Interviewer: The target is a VapC family toxin from a Sphingomonas type II toxin-antitoxin system. Its sequence is: MRSVDTNIVLRYILNDDPAQAEIALQILSQPCFVGLGVLMEAAWVMRSIYGLPRPSIAGALETFVAIETVRVADETGVRWAIDRFRDHGADFADMLHIVASKGASSFASFEKHLAKQAGPATPVPIERPS

The binder is a nanobody, which starts as: QVQLVESGGGLVQAGGSLRLSCAASGYPLILYATGWFRQAPGKEREGVAAMDPGGRETLYADSVKGRFTISRDKGKNTVYLQMDSLKPEDTATYYCAAQSGIIPLGSIDHWGQGTQVTVSS

Computed backbone of the complex, before any changes:
């Protein structure tokens, strides 16, 4: 199973370069692993470079991880992170950092809104140190 | 490249049903947004139904909503258009289309040859 970088993912999602999109299709037609860092970077590029709105980015990520050939480290965690990003004001990178922290007793952060953004279904309890 | 071949067109009486098939070869359709378009004589080609690569979201033209259903069979690499309660106004050549990407910035990549649907009174 191949692991793919951010550019493979973006060429497929956006189809903005026909030659590279065709190569991305060939790769993605077989089982591929997509790391949390790649998903994080793809979302950032779509927002910061392509100016895409939050609902469009969230929808694209949800559709992408649903593809049968696409495997992620933690599908449940990723879907939770997309939901919080789409509807609850959360930064996608922050949510994926929490997902990557599964197994820890808490996720410590000075961000005053993080616990609300993560919500009651957070994979790791949010701790605001004092 | 994906190749698309439509079938299932024909002549049907008003109120009847047809199911169009679009068989794909080359790449899995799960990587493509797929859709059906139609072109009546003397008119521009128009979108009828579409489905995203994940199969979660579908879109229909107002004129066919509630009567037509897009679906796919991943095992057969085929997309379908179930057409119920057909009207003479549905008479057209129907085209299957596929576009790679999820939020593509380009135009439709691939078209089938078309299949004729004729609805008589």
């Amino acid at each position: 199973m191949r692991s793919v970088d951010t550019n493979i993912v973006l060429r497929y999602i956006l189809n903005d370069d026909p030659a590279q999109a065709e190569i991305a299709l060939q790769i993605l037609s077989q089982p591929c692993f997509v790391g949390l860092g790649v998903l994080m970077e793809a979302a950032w590029v779509m927002r910061s470079i392509y100016g895409l709105p939050r609902p469009s980015i969230a929808g694209a990520l949800e559709t992408f991880v649903a593809i049968e050939t696409v495997r992620v480290a933690d599908e449940t965690g990723v879907r939770w992170a997309i939901d919080r990003f789409r509807d609850h004001g959360a930064d996608f990178a922050d949510m994926l950092h929490i997902v990557a922290s599964k197994g820890a007793s808490s996720f410590a952060s000075f961000e005053k809104h993080l616990a609300k953004q993560a919500g009651p279904a957070t994979p790791v309890p949010i701790e605001r140190p004092s | 490249q994906v190749q698309l071949v439509e079938s299932g067109g024909g002549l049907v009486q008003a109120g009847g049903s047809l199911r169009l098939s679009c068989a794909a070869s080359g790449y899995p359709l799960i990587l493509y947004a797929t859709g059906w378009f139609r072109q009546a004589p003397g008119k521009e080609r128009e979108g009828v139904a579409a489905m995203d690569p994940g199969g979660r979201e579908t879109l229909y033209a107002d004129s066919v909503k509630g009567r037509f259903t897009i679906s796919r069979d991943k095992g057969k690499n085929t997309v379908y258009l179930q057409m119920d309660s057909l009207k003479p106004e549905d008479t057209a050549t129907y085209y299957c289309a596929a576009q790679s990407g999820i939020i593509p910035l380009g135009s439709i990549d691939h078209w089938g040859q078309g299949t004729q649907v004729t609805v008589s009174s």

Where does it sit?

Designer: On a mostly helical surface, including target residues Y12 to S29 and A60 to E68. All three of its binding loops, CDR1, CDR2 and CDR3, reach that site. Numbering runs sequentially along each chain, with no antibody scheme. Structures and binding outcomes alike are computed, not measured.

Interviewer: I only have budget for substitutions that improve binding. Does I30->H qualify?

Designer: It doesn't; predicted binding is flat. In CDR1, isoleucine rests against target E68, while histidine only grazes target Y12 and I67. That E68 contact appears dispensable. The starting sequence remains the working design.

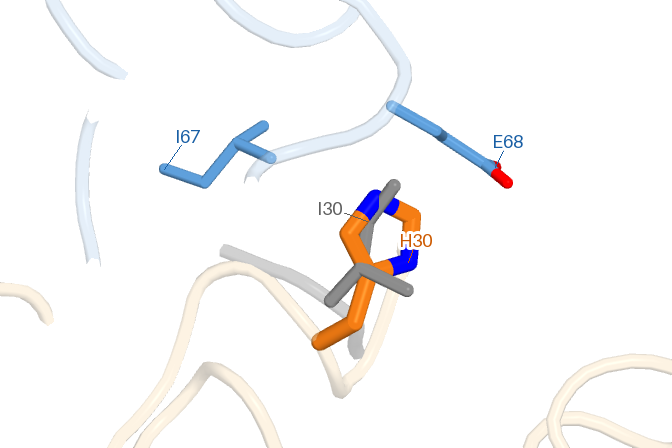
I30->H, with the old side chain gray, the new one orange, and target I67 and E68 blue. The close-ups each come from a single predicted structure, whose polar contacts are dashed; a bond that most other predictions lack is treated as absent in the text.

Interviewer: How's binding affected by L31->F/P53->S/G101->S/I102->Y?

Designer: Very negatively, in the prediction, and the variant cannot be placed reliably. Beforehand, binder L31 nestles among target Y12, L25, L28 and I67, and binder I102 among Y12, I13, A60, T63 and F64. Aromatic rings may overfill these largely hydrophobic spaces, but no substitution is isolated.

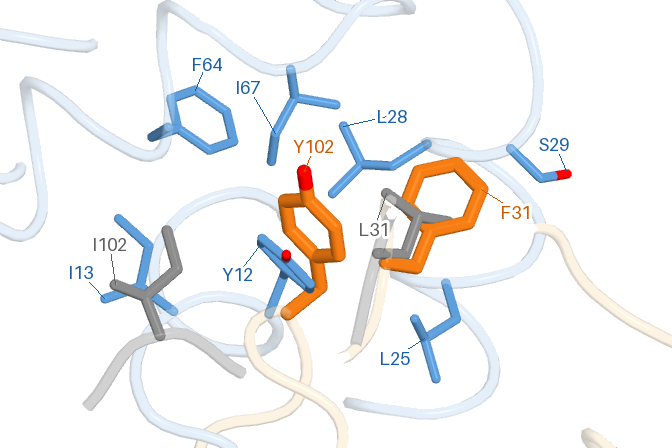
L31->F/I102->Y laid onto the earlier pose, with target Y12, I13, L25, L28, F64 and I67.

Interviewer: Give a verdict on Q99->R: tighter, looser, or same binding?

Designer: Tighter, as modelled. Neither side chain makes a lasting contact with the target from this CDR3 position. Binder Y27 newly leans on target L25, but the contacts don't really explain the gain. R99 enters the working design.

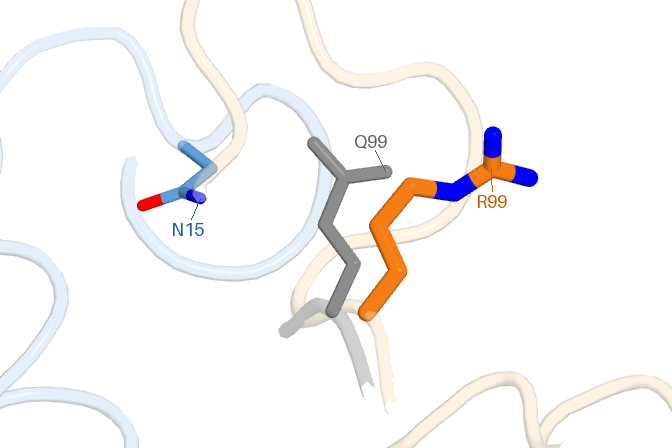
Q99->R, shown with target N15.

Interviewer: Does I30->V/D52->Q/G54->R/G106->S earn a place in my budget?

Designer: It doesn't; expected binding drops sharply, with no dependable complex to inspect. In the working design, D52 and G54 of CDR2 skim target T63, and G106 of CDR3 shares a backbone hydrogen bond with target N15. Larger CDR2 side chains might crowd the helix, though the cause is unresolved.

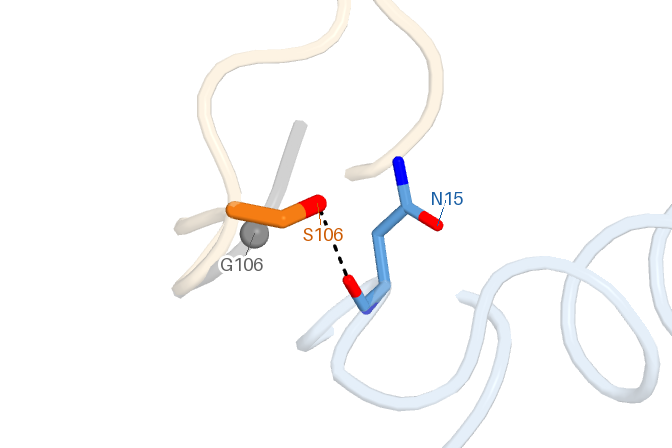
G106->S, shown with target N15.

Interviewer: What does D52->N/L105->F/G106->W/S107->W do to binding?

Designer: It weakens it, by the prediction. Binder N52 gains a hydrogen bond to target T63, but positions 105 and 106 lose their backbone bonds to target L14 and N15. F105 still meets L14, without leucine's contacts to target D16 and Y50. Three consecutive aromatics may keep CDR3 from lying close.

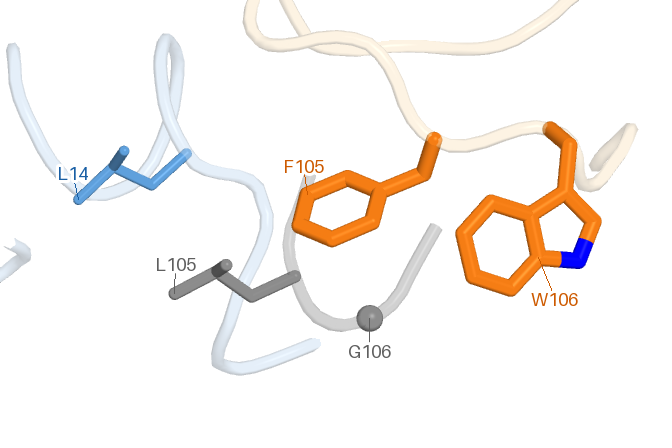
L105->F/G106->W with target L14, the old binder laid onto the new pose.

Interviewer: Tighter, looser, or the same for I30->R/I102->Y?

Designer: Predicted to be far looser. The new contacts are unknown because the placement is uncertain. Both trials containing I102->Y end this way, which suggests that tyrosine's long, polar-tipped side chain fits poorly where isoleucine meets target I13, A60 and F64. Still, I30->R could contribute.

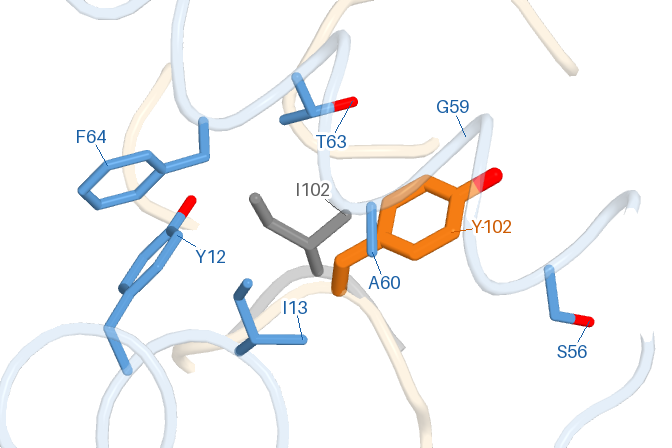
I102->Y among target Y12, I13, A60, T63 and F64.

Interviewer: Does G54->Y/R56->H/P104->W/S107->T qualify as an improvement?

Designer: It doesn't; computed binding falls a long way, and no trustworthy arrangement emerges. The binder gives up R56, which forms a salt bridge with target E62, and adds large rings where G54 brushes target T63 and P104 brushes target I13 to N15. Crowding or altered loop shape could be responsible.

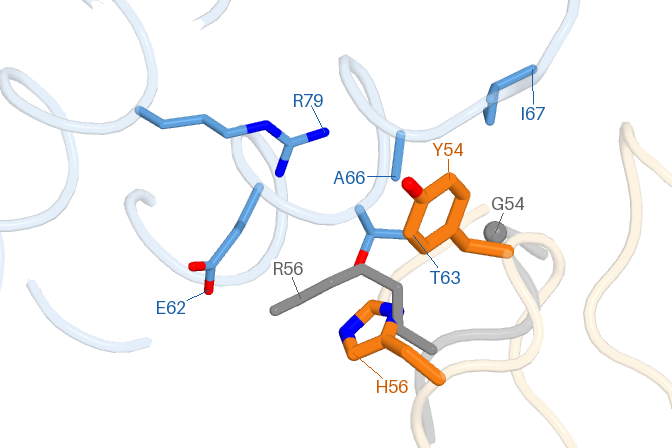
G54->Y/R56->H laid onto the earlier pose, with target E62, T63, A66, I67 and R79.

Interviewer: How's binding affected by I30->S/P53->V/S100->A/D109->Q?

Designer: Positively, in the model. Binder D109 has no regular partner, whereas Q109 hydrogen-bonds to target N15 and the backbone of P18, and rests on that proline. A100 loses serine's hydroxyl but bonds to N15 through its backbone and meets target A21. V53 keeps the contact with target T63, and S30 sits free.

Elsewhere, binder G101 gains a backbone bond to target Y12, and binder Y32 bonds to target E22, while binder Y27 loses its bonds to E22 and Q26. Glutamine's longer reach plausibly helps, but the credit belongs to the set, and all four carry forward.

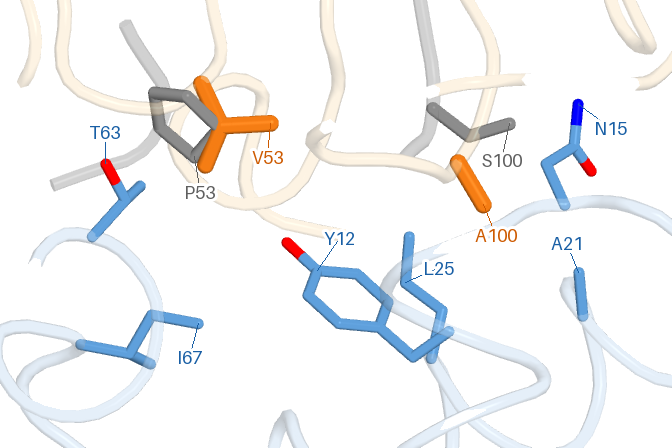
P53->V/S100->A with target Y12, N15, A21, L25, T63 and I67.

Interviewer: Your verdict on Y27->H/I103->T?

Designer: Much looser, as predicted. In CDR1, H27 stays against target L25 and Q26 and adds hydrogen bonds to E22 and S29. In CDR3, however, T103 merely grazes target L14, losing isoleucine's backbone bond to I13 and its contacts with S56 and A60. Binder Y32 and R56 also lose their bonds to target E22 and E62. I suspect the smaller, polar threonine, though it isn't tested alone.

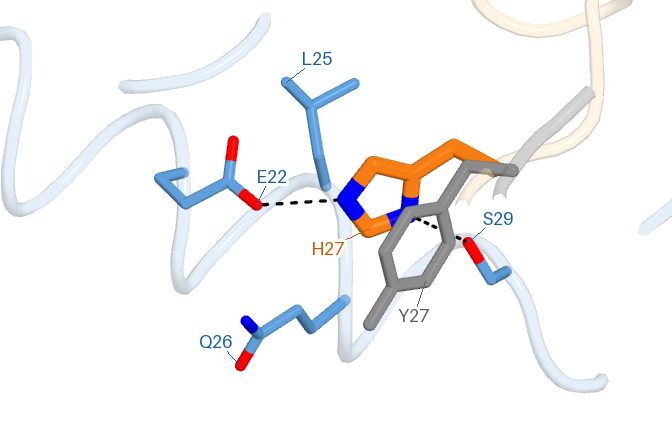
Y27->H with target E22, L25, Q26 and S29.

Interviewer: Is G101->M worth my budget?

Designer: It isn't; predicted binding goes down steeply, and the binder has no convincing placement. This CDR3 glycine lies close enough to bond with the backbone of target Y12. There is probably no room for methionine, or the loop needs a bend that glycine allows.

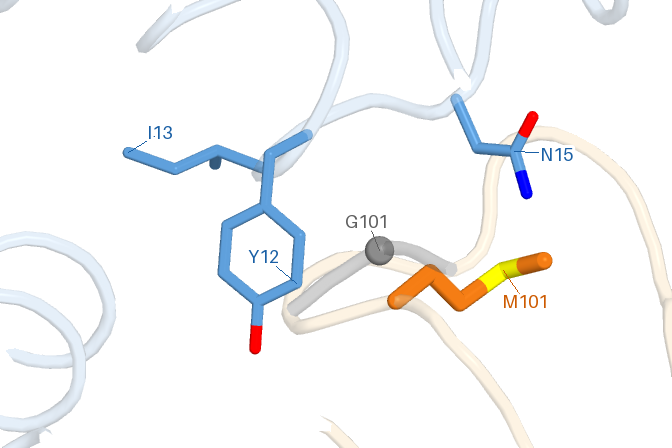
G101->M with target Y12, I13 and N15.

Interviewer: How does binding respond to P104->V?

Designer: Negatively, by the calculation. Proline only lightly touches target I13, L14 and N15, and valine makes no consistent contact. Yet neighbouring binder L105 loses its backbone bond to L14, so proline's rigid ring may serve to hold CDR3 in shape.

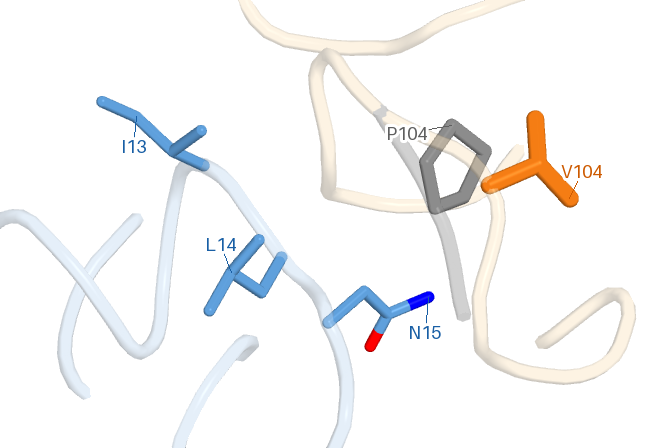
P104->V with target I13, L14 and N15.

Interviewer: And R56->K: tighter, looser, or same?

Designer: About the same, as modelled. Lysine keeps the positive charge in CDR2 but loses the salt bridge to target E62. That bridge apparently adds little, as is common where water competes for charged groups. The working design keeps R56.

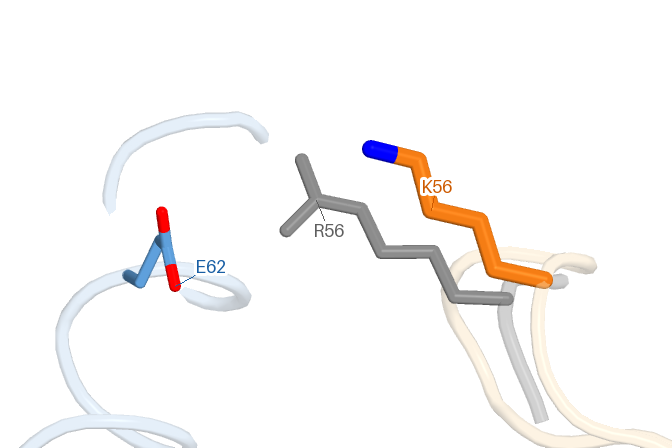
R56->K, shown with target E62.

Interviewer: Does Y32->F/G106->L qualify for the budget?

Designer: It qualifies; predicted binding goes up. Binder L106 keeps a backbone hydrogen bond to target N15 and lays its side chain against D16 and P18, which glycine cannot do. In CDR1, F32 stays on target L25 but, lacking the hydroxyl, releases E22, which now bonds to binder Q1 and Y27.

Binder A100 and G101 lose their backbone bonds, so the added packing may outweigh some losses. The two substitutions aren't separated, and both join the working design.

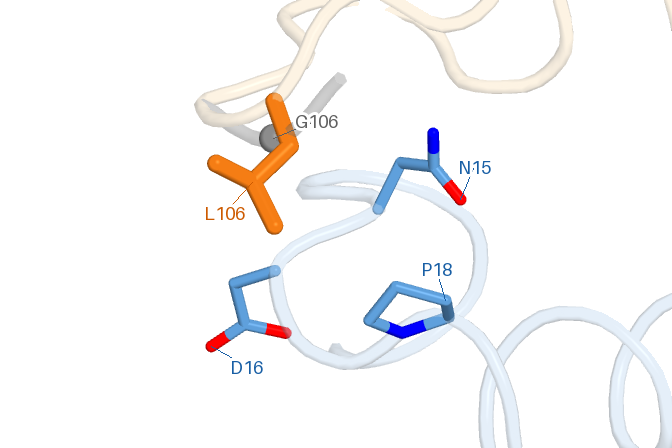
G106->L with target N15, D16 and P18.

Interviewer: How's binding affected by E57->D/P104->N?

Designer: Very negatively, according to the prediction. Binder position 57, in CDR2, stays clear of the target either way. N104 loses proline's light touch on target I13 to N15, and binder L106 loses its bond to N15, although A100 regains one. As with valine, removing proline may unsettle the loop.

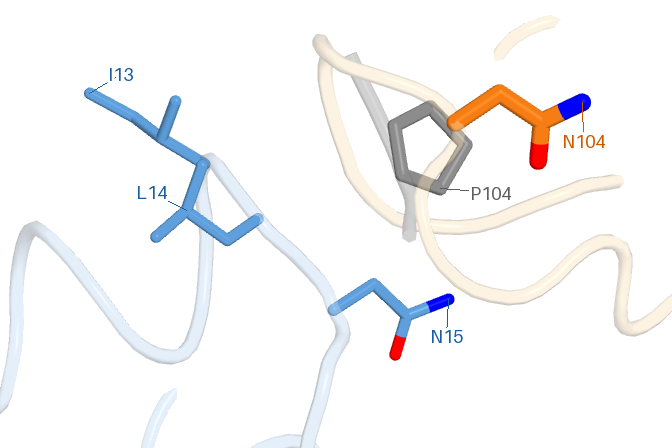
P104->N with target I13, L14 and N15.

Interviewer: Give a verdict on P28->I/L31->Y/R56->F/G101->Y.

Designer: Far looser, computationally, with no reliable structure. Binder P28 normally sits against target S29, and L31 fills the hydrophobic patch around target L25 and L28. Given the methionine result, tyrosine at binder position 101 could be enough to explain this, though the others may add to it.

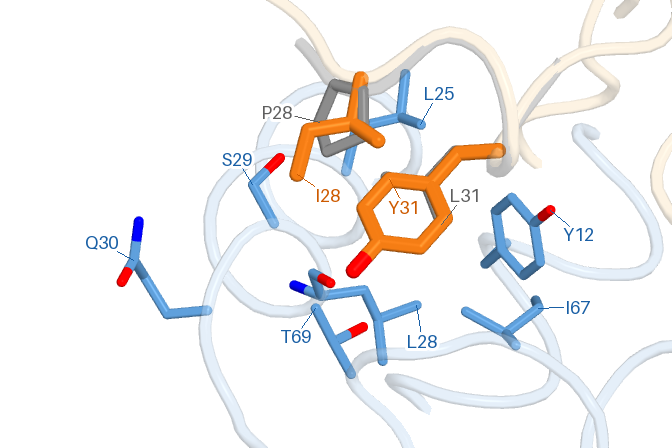
P28->I/L31->Y laid onto the earlier pose, with target Y12, L25, L28, S29 and I67.

Interviewer: Would E57->D alone qualify?

Designer: It wouldn't; expected binding is flat, so E57 stays. Neither acidic side chain engages the target. This points to P104->N as the main cause of the earlier pair's large loss.

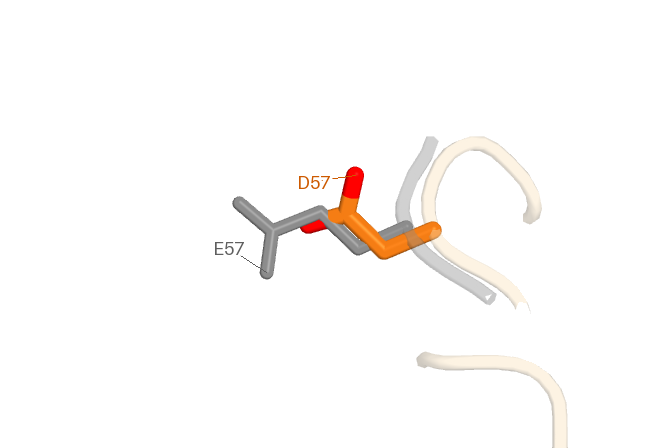
E57->D, with no target residue close enough to draw.

Interviewer: Which design comes out best overall?

Designer: The one carrying I30->S/Y32->F/P53->V/Q99->R/S100->A/G106->L/D109->Q. It is predicted to bind far better than the start, with a confidently modelled interface. Its sequence is: QVQLVESGGGLVQAGGSLRLSCAASGYPLSLFATGWFRQAPGKEREGVAAMDVGGRETLYADSVKGRFTISRDKGKNTVYLQMDSLKPEDTATYYCAARAGIIPLLSIQHWGQGTQVTVSS

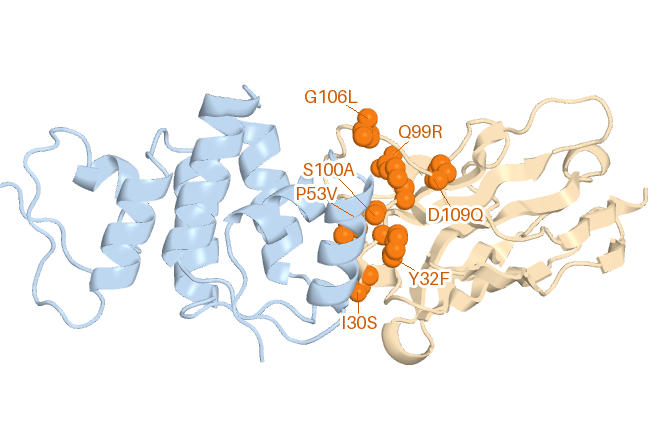
The final complex, with the target pale blue, the binder pale orange, and side chains that differ from the start as orange spheres.

Interviewer: So what does this target want from a binder?

Designer: The predictions favor a CDR3 whose backbone hydrogen-bonds along target I13, L14 and N15, with aliphatic side chains covering the surface around them. Binder I102 fills the site between target Y12, I13 and the helix bearing F64. I103 meets target L14 and A60, L105 reaches Y50, and L106 covers D16 and P18. Glycine at binder position 101 and proline at 104 appear to make that fit possible.

In CDR1, they favor keeping L31 in its hydrophobic patch and aromatics at 27 and 32 against target L25, with Y27 also bonding to target E22. In CDR2, V53 lies against target T63 and I67. Binder R99 helps for unclear reasons, while V53, A100, Q109, F32 and L106 have support only in combinations. Binder position 30 and conservative changes at 56 and 57 seem to matter little.

The predictions argue most directly against bulk at 101 and replacing P104. Less certainly, since these come in groups, they disfavor aromatics at 31 or 102, a small polar residue at 103, and a run of large rings from 105 to 107.